# Fitting a minibinder to 3-isopropylmalate dehydratase

This site on 3-isopropylmalate dehydratase from Burkholderiales poses a mixed chemical problem: its nonpolar helical surfaces are interspersed with arginines, so covering the former means coming close to positive charge.

Target sequence: MLGNDIPHDGVVMPYDLITTKVRDPELLVPHLFEAIDSTLLERLKPGDFIVAGRNFLCGKAHNQGLIAMKALQLRIICESMPFRSFRGAIGLAVPSLVGCVGITDFLSSGDDIEADFESGRIVKLATGESKDFPPISPEIKTIVAQGGMRGMLTRWLEDHPERRIPA

Starting minibinder, 71 residues: SKEFEKFLKDNAKEFMGMYFNVFGVKLDEELFIKAAVRHFKEFMKNNGIKKLGDVPIDDIADILLEAHQEQ

Computed backbone of the complex, before any changes:
């Protein structure tokens, strides 16, 4: 579980990888969250939730951290995210539930949870305790299910073959 | 580069307009085209690609995503 005002640059992802514009998940994943907690990466499992407070991924809207999170099959729950970063997360098909005010008071690191982003309901599995938060819109869910911007563009070009980039 | 800009105006802005509408925001087309041209040129230079048609579709999607995030 992470706190408030976690910037992307230098915190979620080291500056070196950002300034050299690395996009290869194999190069990015080993450094995810390294500045916050160097042991966090090895404890993450596919499908885990990254829980954060306000302004998760603040600062400049860079995507290297999100590329790594997608490769690790992570999902995001936060109190808020800057809109530019949120559009990046959805475009990279990282499932993200935002607007979850009080989530960092409700959950503790390592909690097993069930989260339904369509309803906004989050359940602590150990106790059955639940809270409801603003749901993800159906349109955004569809984008994530299609694989984000890559999936949308591929599908759009299949439906509009006349729009393909000329050789 | 004027050919790239025309191509983006004719094709990519319609696609990106649909993306912006999902979030309930309006695309500033001029700013998007300028950003997209800059990102495409940088990507092509860094990867030795001389024709826009040689850029893989997944990289095009990534570039469009990065360009729109400037707004």
């Amino acid at each position: 579980m992470l706190g408030n005002d976690i910037p992307h640059d230098g915190v979620v992802m080291p500056y070196d990888l950002i300034t050299t514009k690395v996009r290869d998940p194999e190069l990015l994943v080993p450094h995810l969250f390294e500045a916050i907690d160097s042991t966090l990466l090895e404890r993450l499992k596919p499908g885990d939730f990254i829980v954060a407070g306000r302004n998760f991924l603040c600062g400049k809207a860079h995507n290297q951290g999100l590329i790594a999170m997608k490769a690790l099959q992570l999902r995001i729950i936060c109190e808020s995210m800057p809109f530019r970063s949120f559009r990046g997360a959805i475009g990279l098909a990282v499932p993200s539930l935002v607007g979850c005010v009080g989530i960092t008071d409700f959950l503790s690191s390592g909690d097993d949870i069930e989260a339904d982003f369509e309803s906004g309901r989050i359940v602590k599995l150990a106790t059955g305790e639940s809270k409801d938060f603003p749901p993800i819109s159906p349109e955004i869910k569809t984008i994530v299910a299609q694989g984000g911007m890559r999936g949308m563009l591929t599908r759009w070009l299949e439906d509009h073959p006349e729009r393909r980039i000329p050789a | 580069s004027k050919e790239f800009e025309k191509f983006l105006k004719d094709n990519a802005k319609e696609f990106m307009g649909m993306y912006f509408n999902v979030f309930g925001v309006k695309l500033d087309e001029e700013l998007f085209i300028k950003a997209a041209v800059r990102h495409f040129k940088e990507f092509m230079k860094n990867n030795g690609i001389k024709k826009l048609g040689d850029v893989p579709i997944d990289d095009i999607a990534d570039i469009l995503l990065e360009a729109h995030q400037e707004q």

At the start, the binder's first and third helices lie against target residues including Arg87, Met149, Leu153 and Trp156, while its second helix reaches the target's Lys21. All structures and effects on binding described here are computed, not measured. Each step makes one or two substitutions in the working design, the best binder up to that point.

## Valine in place of Ile57

Valine in place of Ile57, in the third helix, leaves the prediction about level. Both side chains touch the target's Leu153 and Leu157, so the extra carbon of isoleucine seems dispensable. The working design keeps Ile57.

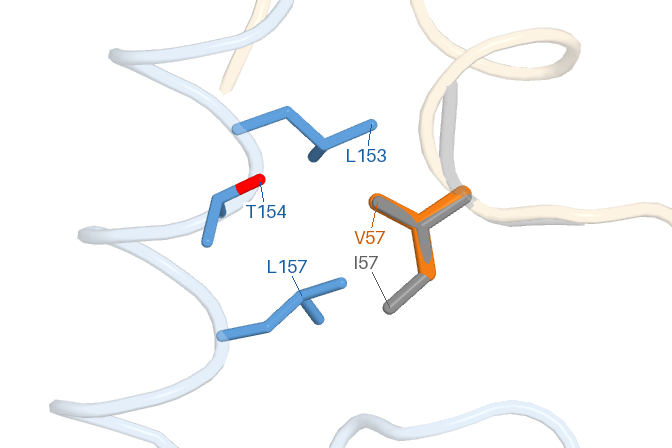
Valine (orange) in place of Ile57 (gray), with target residues Leu153, Thr154 and Leu157 in blue. These views use one predicted model apiece and draw its polar contacts as dashes; a bond that most other predictions lack is treated as absent in the text.

## Serine in place of Phe23, threonine in place of Leu65

With serine in place of Phe23 and threonine in place of Leu65, the design is predicted to bind worse and is dropped. Phe23, in the first helix, had covered the target's Phe83, Phe86, Arg87, Ile90 and Ile140, and Leu65, in the third, its Gly91, Leu92 and Met149. The variant cannot be placed reliably. Lost nonpolar surface is a plausible cause, though neither substitution is isolated.

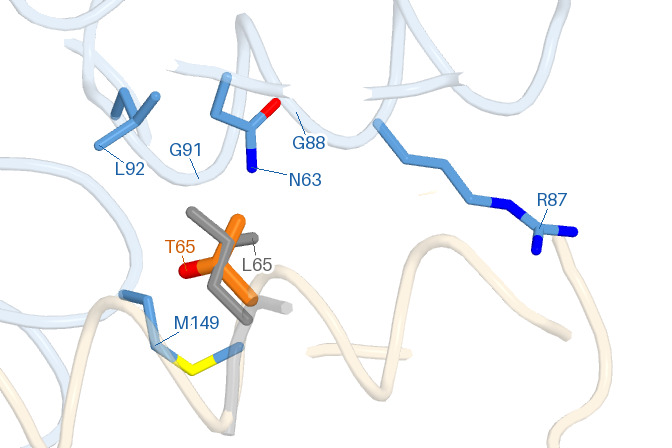
Threonine in place of Leu65, with the target's Gly91, Leu92 and Met149.

## Methionine in place of Asp58

Methionine in place of Asp58 has a neutral predicted effect and is not adopted. This third-helix position still lies against the target's Arg150 but gives up its salt bridge, which suggests that this charge pair is not essential.

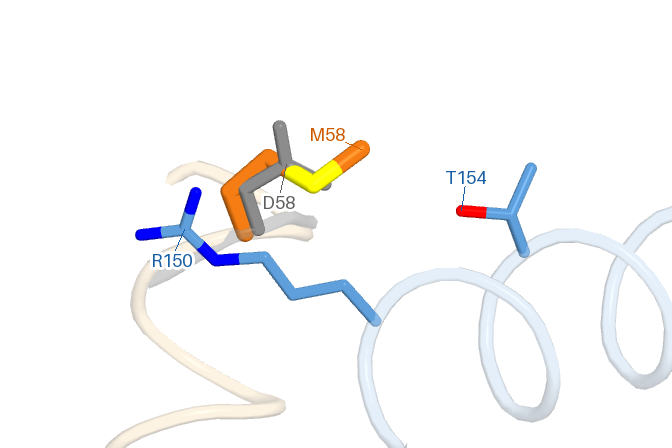
Methionine in place of Asp58, with the target's Arg150 and Thr154.

## Phenylalanine in place of Ile60

Phenylalanine in place of Ile60, also in the third helix, scores level with the working design. The ring meets the same target residues as isoleucine, Leu153 and Ile165, so the added bulk finds no new partner. Ile60 stays.

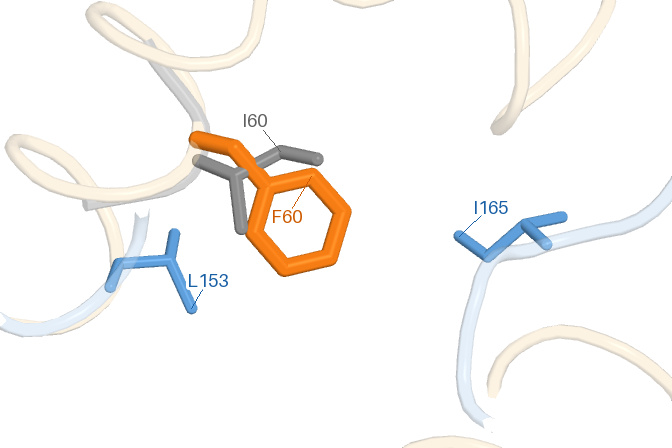
Phenylalanine in place of Ile60, beside the target's Leu153 and Ile165.

## Glutamate in place of Asp58, methionine in place of His68

Glutamate in place of Asp58, together with methionine in place of His68, comes out ahead in the prediction, and both enter the working design. Position 58 loses its salt bridge and only grazes the target's Arg150. Further along the third helix, position 68 trades hydrogen bonds to the target's Arg87 for contact with its Met149 and Leu153.

The first helix adjusts too: binder Glu14 gains a hydrogen bond to target Trp156, while binder Phe15 and Met16 leave target Met149. Flexible, nonpolar methionine plausibly suits this hydrophobic surface, but the gain belongs to the pair.

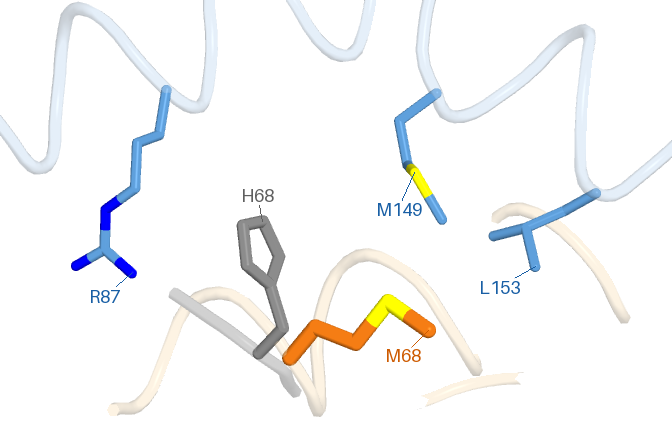
Methionine in place of His68, with the target's Arg87, Met149 and Leu153.

## Isoleucine in place of Phe7, phenylalanine in place of Met18

The predicted effect of isoleucine in place of Phe7 and phenylalanine in place of Met18 is negative, so neither first-helix substitution is kept. Position 7 exchanges the target's Leu157, Arg163 and Arg164 for Ile165. Position 18 holds the target's Met149 and Trp156 but loses Met152 and Leu153. Either loss of packing could be responsible.

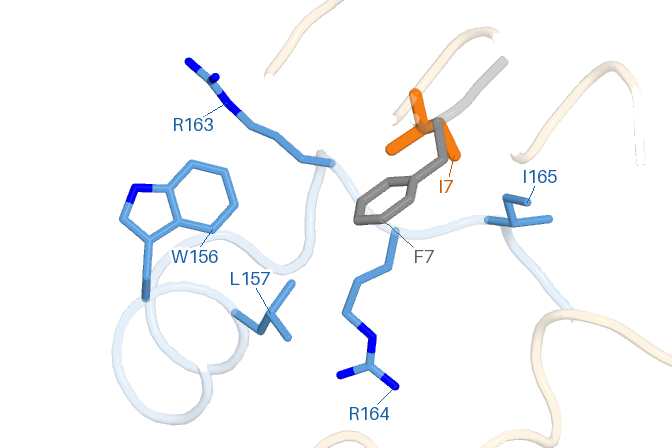
Isoleucine in place of Phe7, with the target's Leu157, Arg163, Arg164 and Ile165.

## Glutamate in place of Leu52

Glutamate in place of Leu52 scores above the working design and is carried forward. This loop position touches the target's Ile165 before and after, and packing elsewhere only decreases, so the contacts do not explain the gain. One possibility is that negative charge suits the neighborhood of the target's Arg163 and Arg164, although no new salt bridge appears.

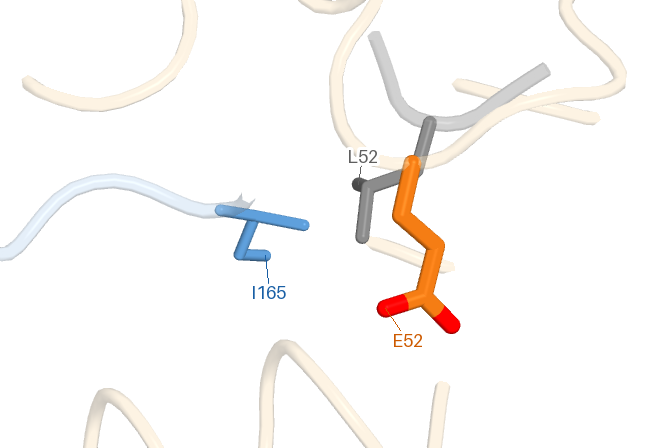
Glutamate in place of Leu52, next to the target's Ile165.

## Leucine in place of Ile57

Leucine in place of Ile57 makes no clear difference to the prediction and is set aside. Both isomers rest on the target's Leu157, Glu158 and Arg164. As with valine, the exact aliphatic shape appears to matter little.

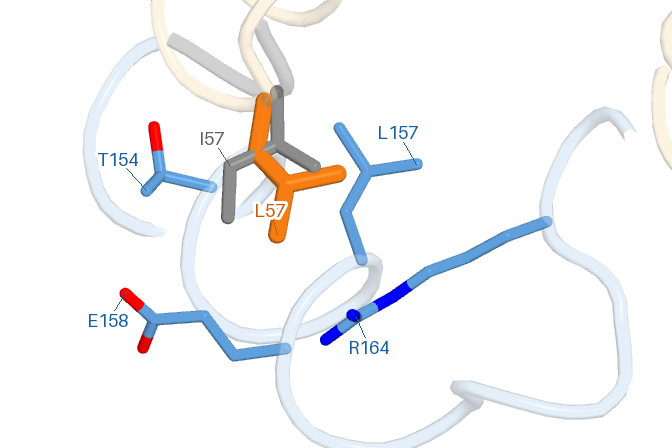
Leucine in place of Ile57, with the target's Leu157, Glu158 and Arg164.

## Aspartate in place of Glu3

With aspartate in place of Glu3, early in the first helix, predicted binding is about the same. The shorter side chain preserves both the charge and the contact with the target's Ile165. Glu3 remains.

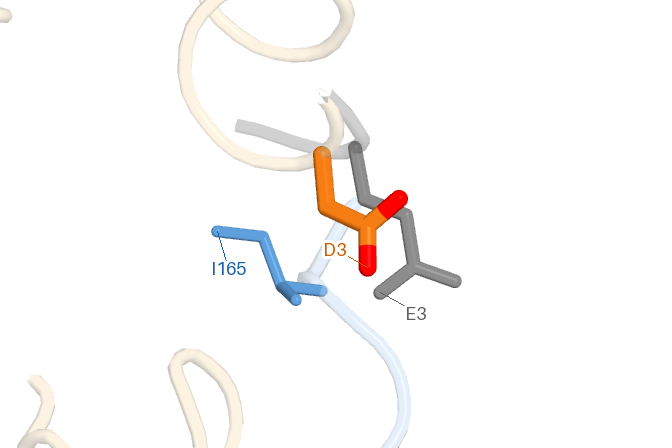
Aspartate in place of Glu3, beside the target's Ile165.

## Tyrosine in place of Phe7

Tyrosine in place of Phe7 comes out behind in the prediction. Phenylalanine lies against the target's Trp156 and Arg163, whereas tyrosine leaves Trp156 and meets Arg163, Arg164 and Ile165. Binder Glu14 also loses its salt bridge to target Arg163. Both tyrosine and the earlier isoleucine shift toward Ile165, suggesting that a plain phenyl ring seats best here. Phe7 is retained.

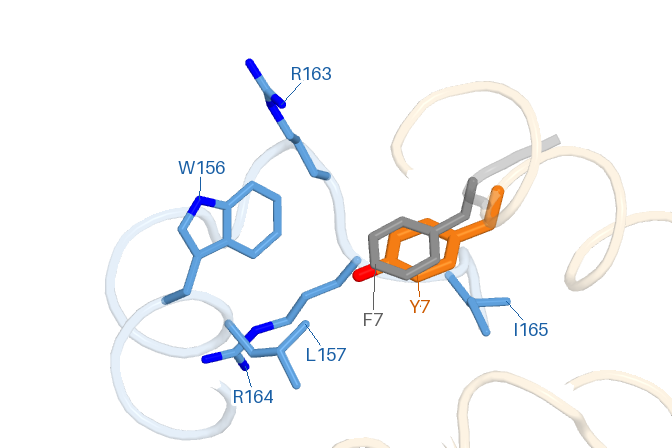
Tyrosine in place of Phe7, with the target's Trp156, Arg163, Arg164 and Ile165.

## Glutamine in place of Glu14, alanine in place of Val25

Combining glutamine in place of Glu14 with alanine in place of Val25 has a negative predicted effect, and both are discarded. Glutamine still touches the target's Trp156 but lacks glutamate's hydrogen bond to it and the salt bridge to Arg163. In the loop after the first helix, alanine fails to maintain valine's contacts with the target's Phe83 and Arg87. The costs of lost charge and lost bulk cannot be separated.

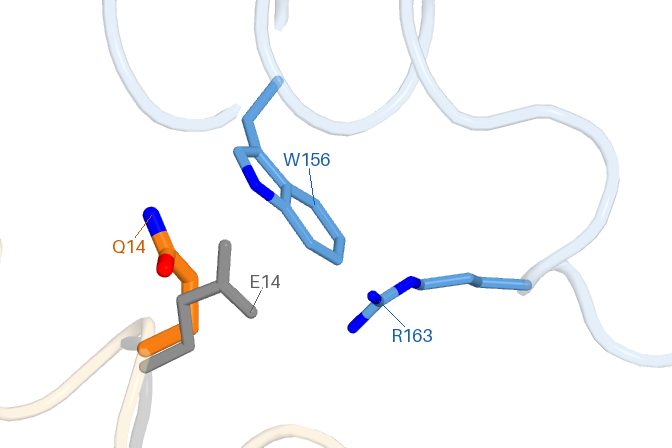
Glutamine in place of Glu14, with the target's Trp156 and Arg163.

## Glutamate in place of Gln69

Glutamate in place of Gln69 comes out even in the prediction, so glutamine stays. Near the end of the third helix, contact with the target's Arg87 gives way to a hydrogen bond to its Asn63 and a backbone hydrogen bond to its Arg84. These may merely repay the cost of taking a carboxylate partly out of water.

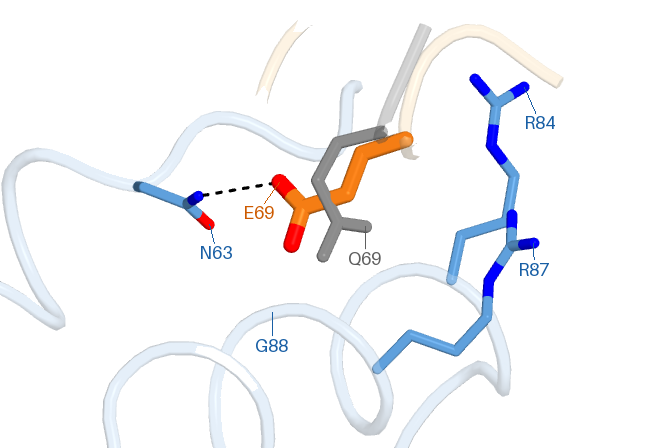
Glutamate in place of Gln69, with the target's Asn63, Arg84 and Arg87.

## Aspartate in place of Glu42

The predicted effect of aspartate in place of Glu42 is neutral, and the working design is unchanged. Either acid forms a salt bridge from the second helix to the target's Lys21, whose flexibility probably absorbs the difference in reach.

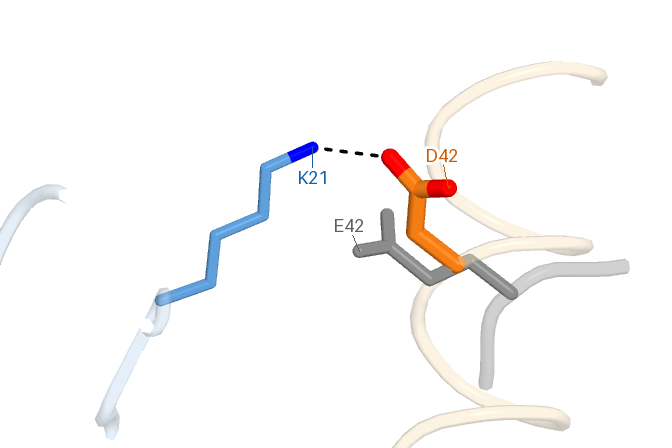
Aspartate in place of Glu42, beside the target's Lys21.

## Valine in place of Phe23

Valine in place of Phe23 scores below the working design and is dropped. The ring had rested on the target's Arg87 and Ile90, while valine only brushes Arg87, Gly91 and Met149. Binder Tyr19 also loses its hydrogen bond to target Arg87, and binder Val25 leaves target Phe83. Phenylalanine thus seems to help position its neighbors.

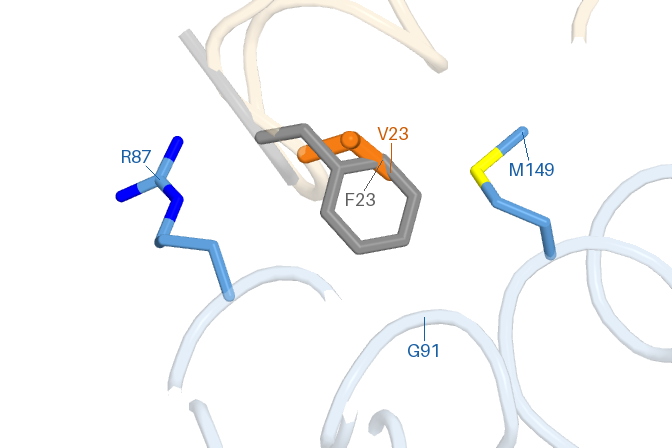
Valine in place of Phe23, with the old binder overlaid on the new pose near the target's Arg87, Gly91 and Met149.

## Tryptophan in place of Phe23, lysine in place of Gln69

With tryptophan in place of Phe23 and lysine in place of Gln69, the design is predicted to bind far worse, and neither is kept. Tryptophan retains the target's Arg87 but swaps Ile90 for Met149, and binder Val25 again leaves target Phe83. Lysine loses glutamine's contact with target Arg87 and finds no lasting partner. An oversized ring and a positive charge near arginines could each contribute.

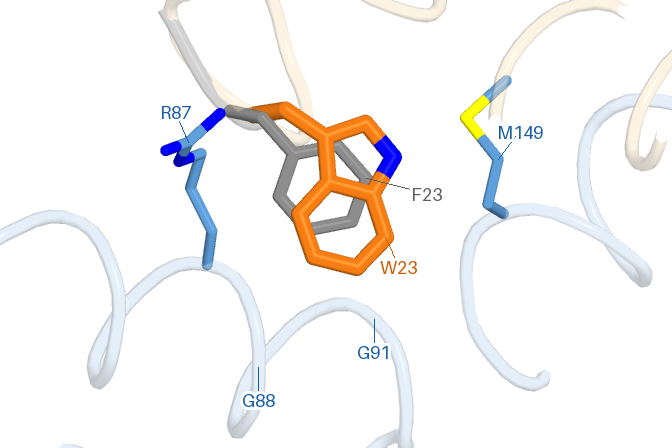
Tryptophan in place of Phe23, with the old binder overlaid on the new pose near the target's Arg87 and Met149.

## Threonine in place of Phe43

Threonine in place of Phe43 comes out ahead in the prediction and joins the working design. Phenylalanine at this second-helix position had no stable contact with the target, whereas threonine hydrogen-bonds to its Arg23. Binder Asp59 gains a salt bridge to the same arginine, and binder Asn46 a hydrogen bond to the backbone of target Thr20. A small hydroxyl side chain apparently lets this polar network form, outweighing some packing lost elsewhere.

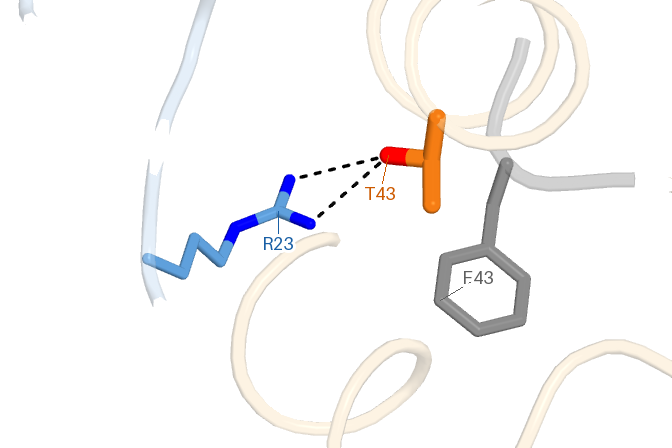
Threonine in place of Phe43, next to the target's Arg23.

## Tyrosine in place of Asn11, methionine in place of Gln71

Tyrosine in place of Asn11, paired with methionine in place of Gln71, scores far below the working design, and both are rejected. In the first helix, tyrosine gives up asparagine's hydrogen bond to the target's Arg163 and lies on its Met149, Leu153 and Trp156, while binder Phe7 loses target Arg163 and binder Phe15 loses target Leu153. Terminal position 71, previously in faint contact, gains a backbone hydrogen bond to target Arg84. The bulky tyrosine may displace the first helix, but it is not tested alone.

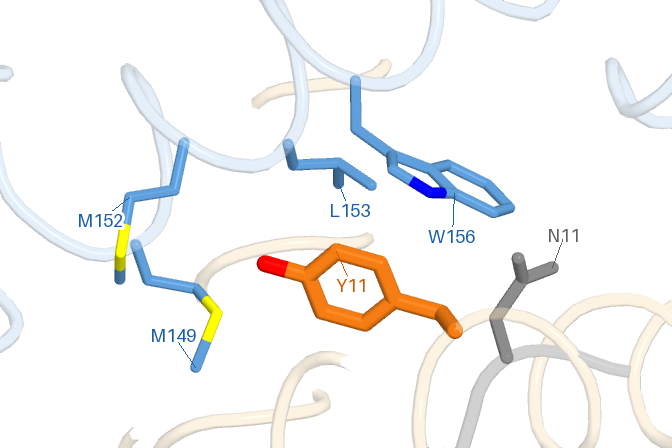
Tyrosine in place of Asn11, with the old binder overlaid on the new pose near the target's Met149, Leu153 and Trp156.

## Histidine in place of Tyr19

Histidine in place of Tyr19, in the first helix, has a negative predicted effect. It preserves a hydrogen bond to the target's Arg87 but not tyrosine's packing against Arg87 and Met149, and binder Met18 loses target Met149 and Leu153. The larger ring's surface appears to matter beyond the hydrogen bond. Tyr19 stays.

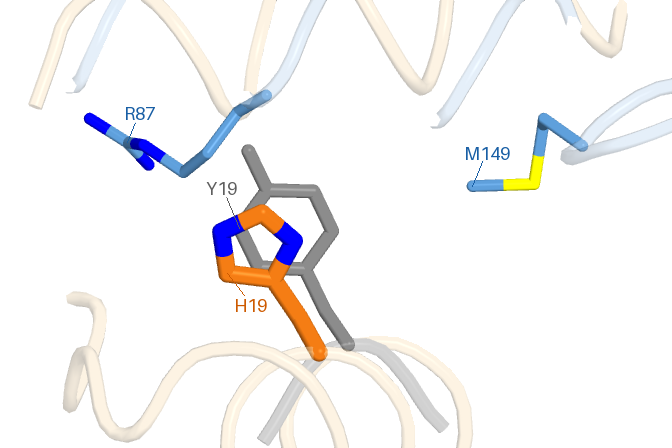
Histidine in place of Tyr19, with the target's Arg87 and Met149.

## Phenylalanine in place of Met18, arginine in place of Glu66

Phenylalanine in place of Met18 with arginine in place of Glu66 comes out far behind in the prediction and is not carried forward. Position 18 exchanges the target's Leu153 for Trp156. In the third helix, position 66 now sets a positive charge beside its former salt-bridge partner, target Arg23. Binder Thr43 and Asp59 lose their bonds to that arginine, and binder Asn46 its bond to target Thr20. Repulsion is a likely cause, though phenylalanine, also present in an earlier unfavorable pair, may share the blame.

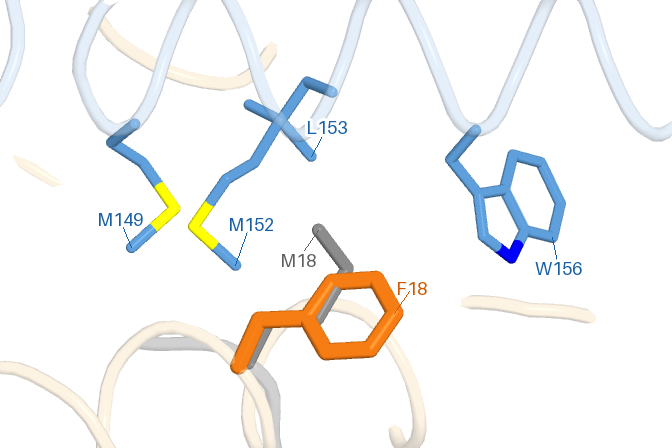
Phenylalanine in place of Met18, with the target's Met149, Met152, Leu153 and Trp156.

## The design with Thr43, Glu52, Glu58 and Met68

The best design overall carries threonine in place of Phe43, glutamate in place of both Leu52 and Asp58, and methionine in place of His68. It is predicted to bind far better than the start, with a confidently modelled interface.

Final sequence: SKEFEKFLKDNAKEFMGMYFNVFGVKLDEELFIKAAVRHFKETMKNNGIKKEGDVPIEDIADILLEAMQEQ

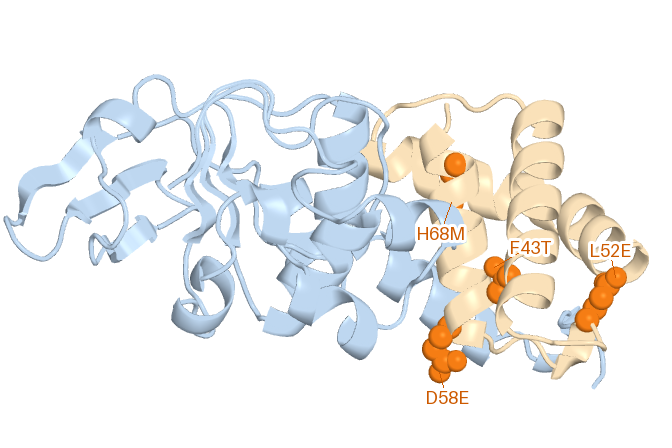
The whole final complex, with the target pale blue, the binder pale orange and the side chains that differ from the start as orange spheres.

## What this target wants from a binder

The predictions favor a closely fitted nonpolar core. Binder Phe15, Met18, Leu65 and Met68 together cover the target helix bearing Met149, Leu153 and Trp156. The clearest side-chain preferences are for phenylalanine at binder position 7, against target Trp156 and Arg163, and for tyrosine at 19 and phenylalanine at 23, around target Arg87.

Around that core, they favor acids and hydrogen-bonding groups facing arginines: binder Thr43, Asp59 and Glu66 at target Arg23, and binder Asn11 and Glu14 at target Arg163. Glutamate is also preferred to leucine at binder position 52, for uncertain reasons. Support for binder positions 11, 14, 18, 25, 65, 66 and 68 comes from paired substitutions, and for 15 and 59 from contacts alone. Positions 3, 42, 57 and 60 tolerate the similar side chains tried.

The predictions argue against resizing the key aromatic rings, adding a hydroxyl at binder position 7 and, more tentatively, crowding positions 11 and 18 or bringing positive charge up to the target's arginines.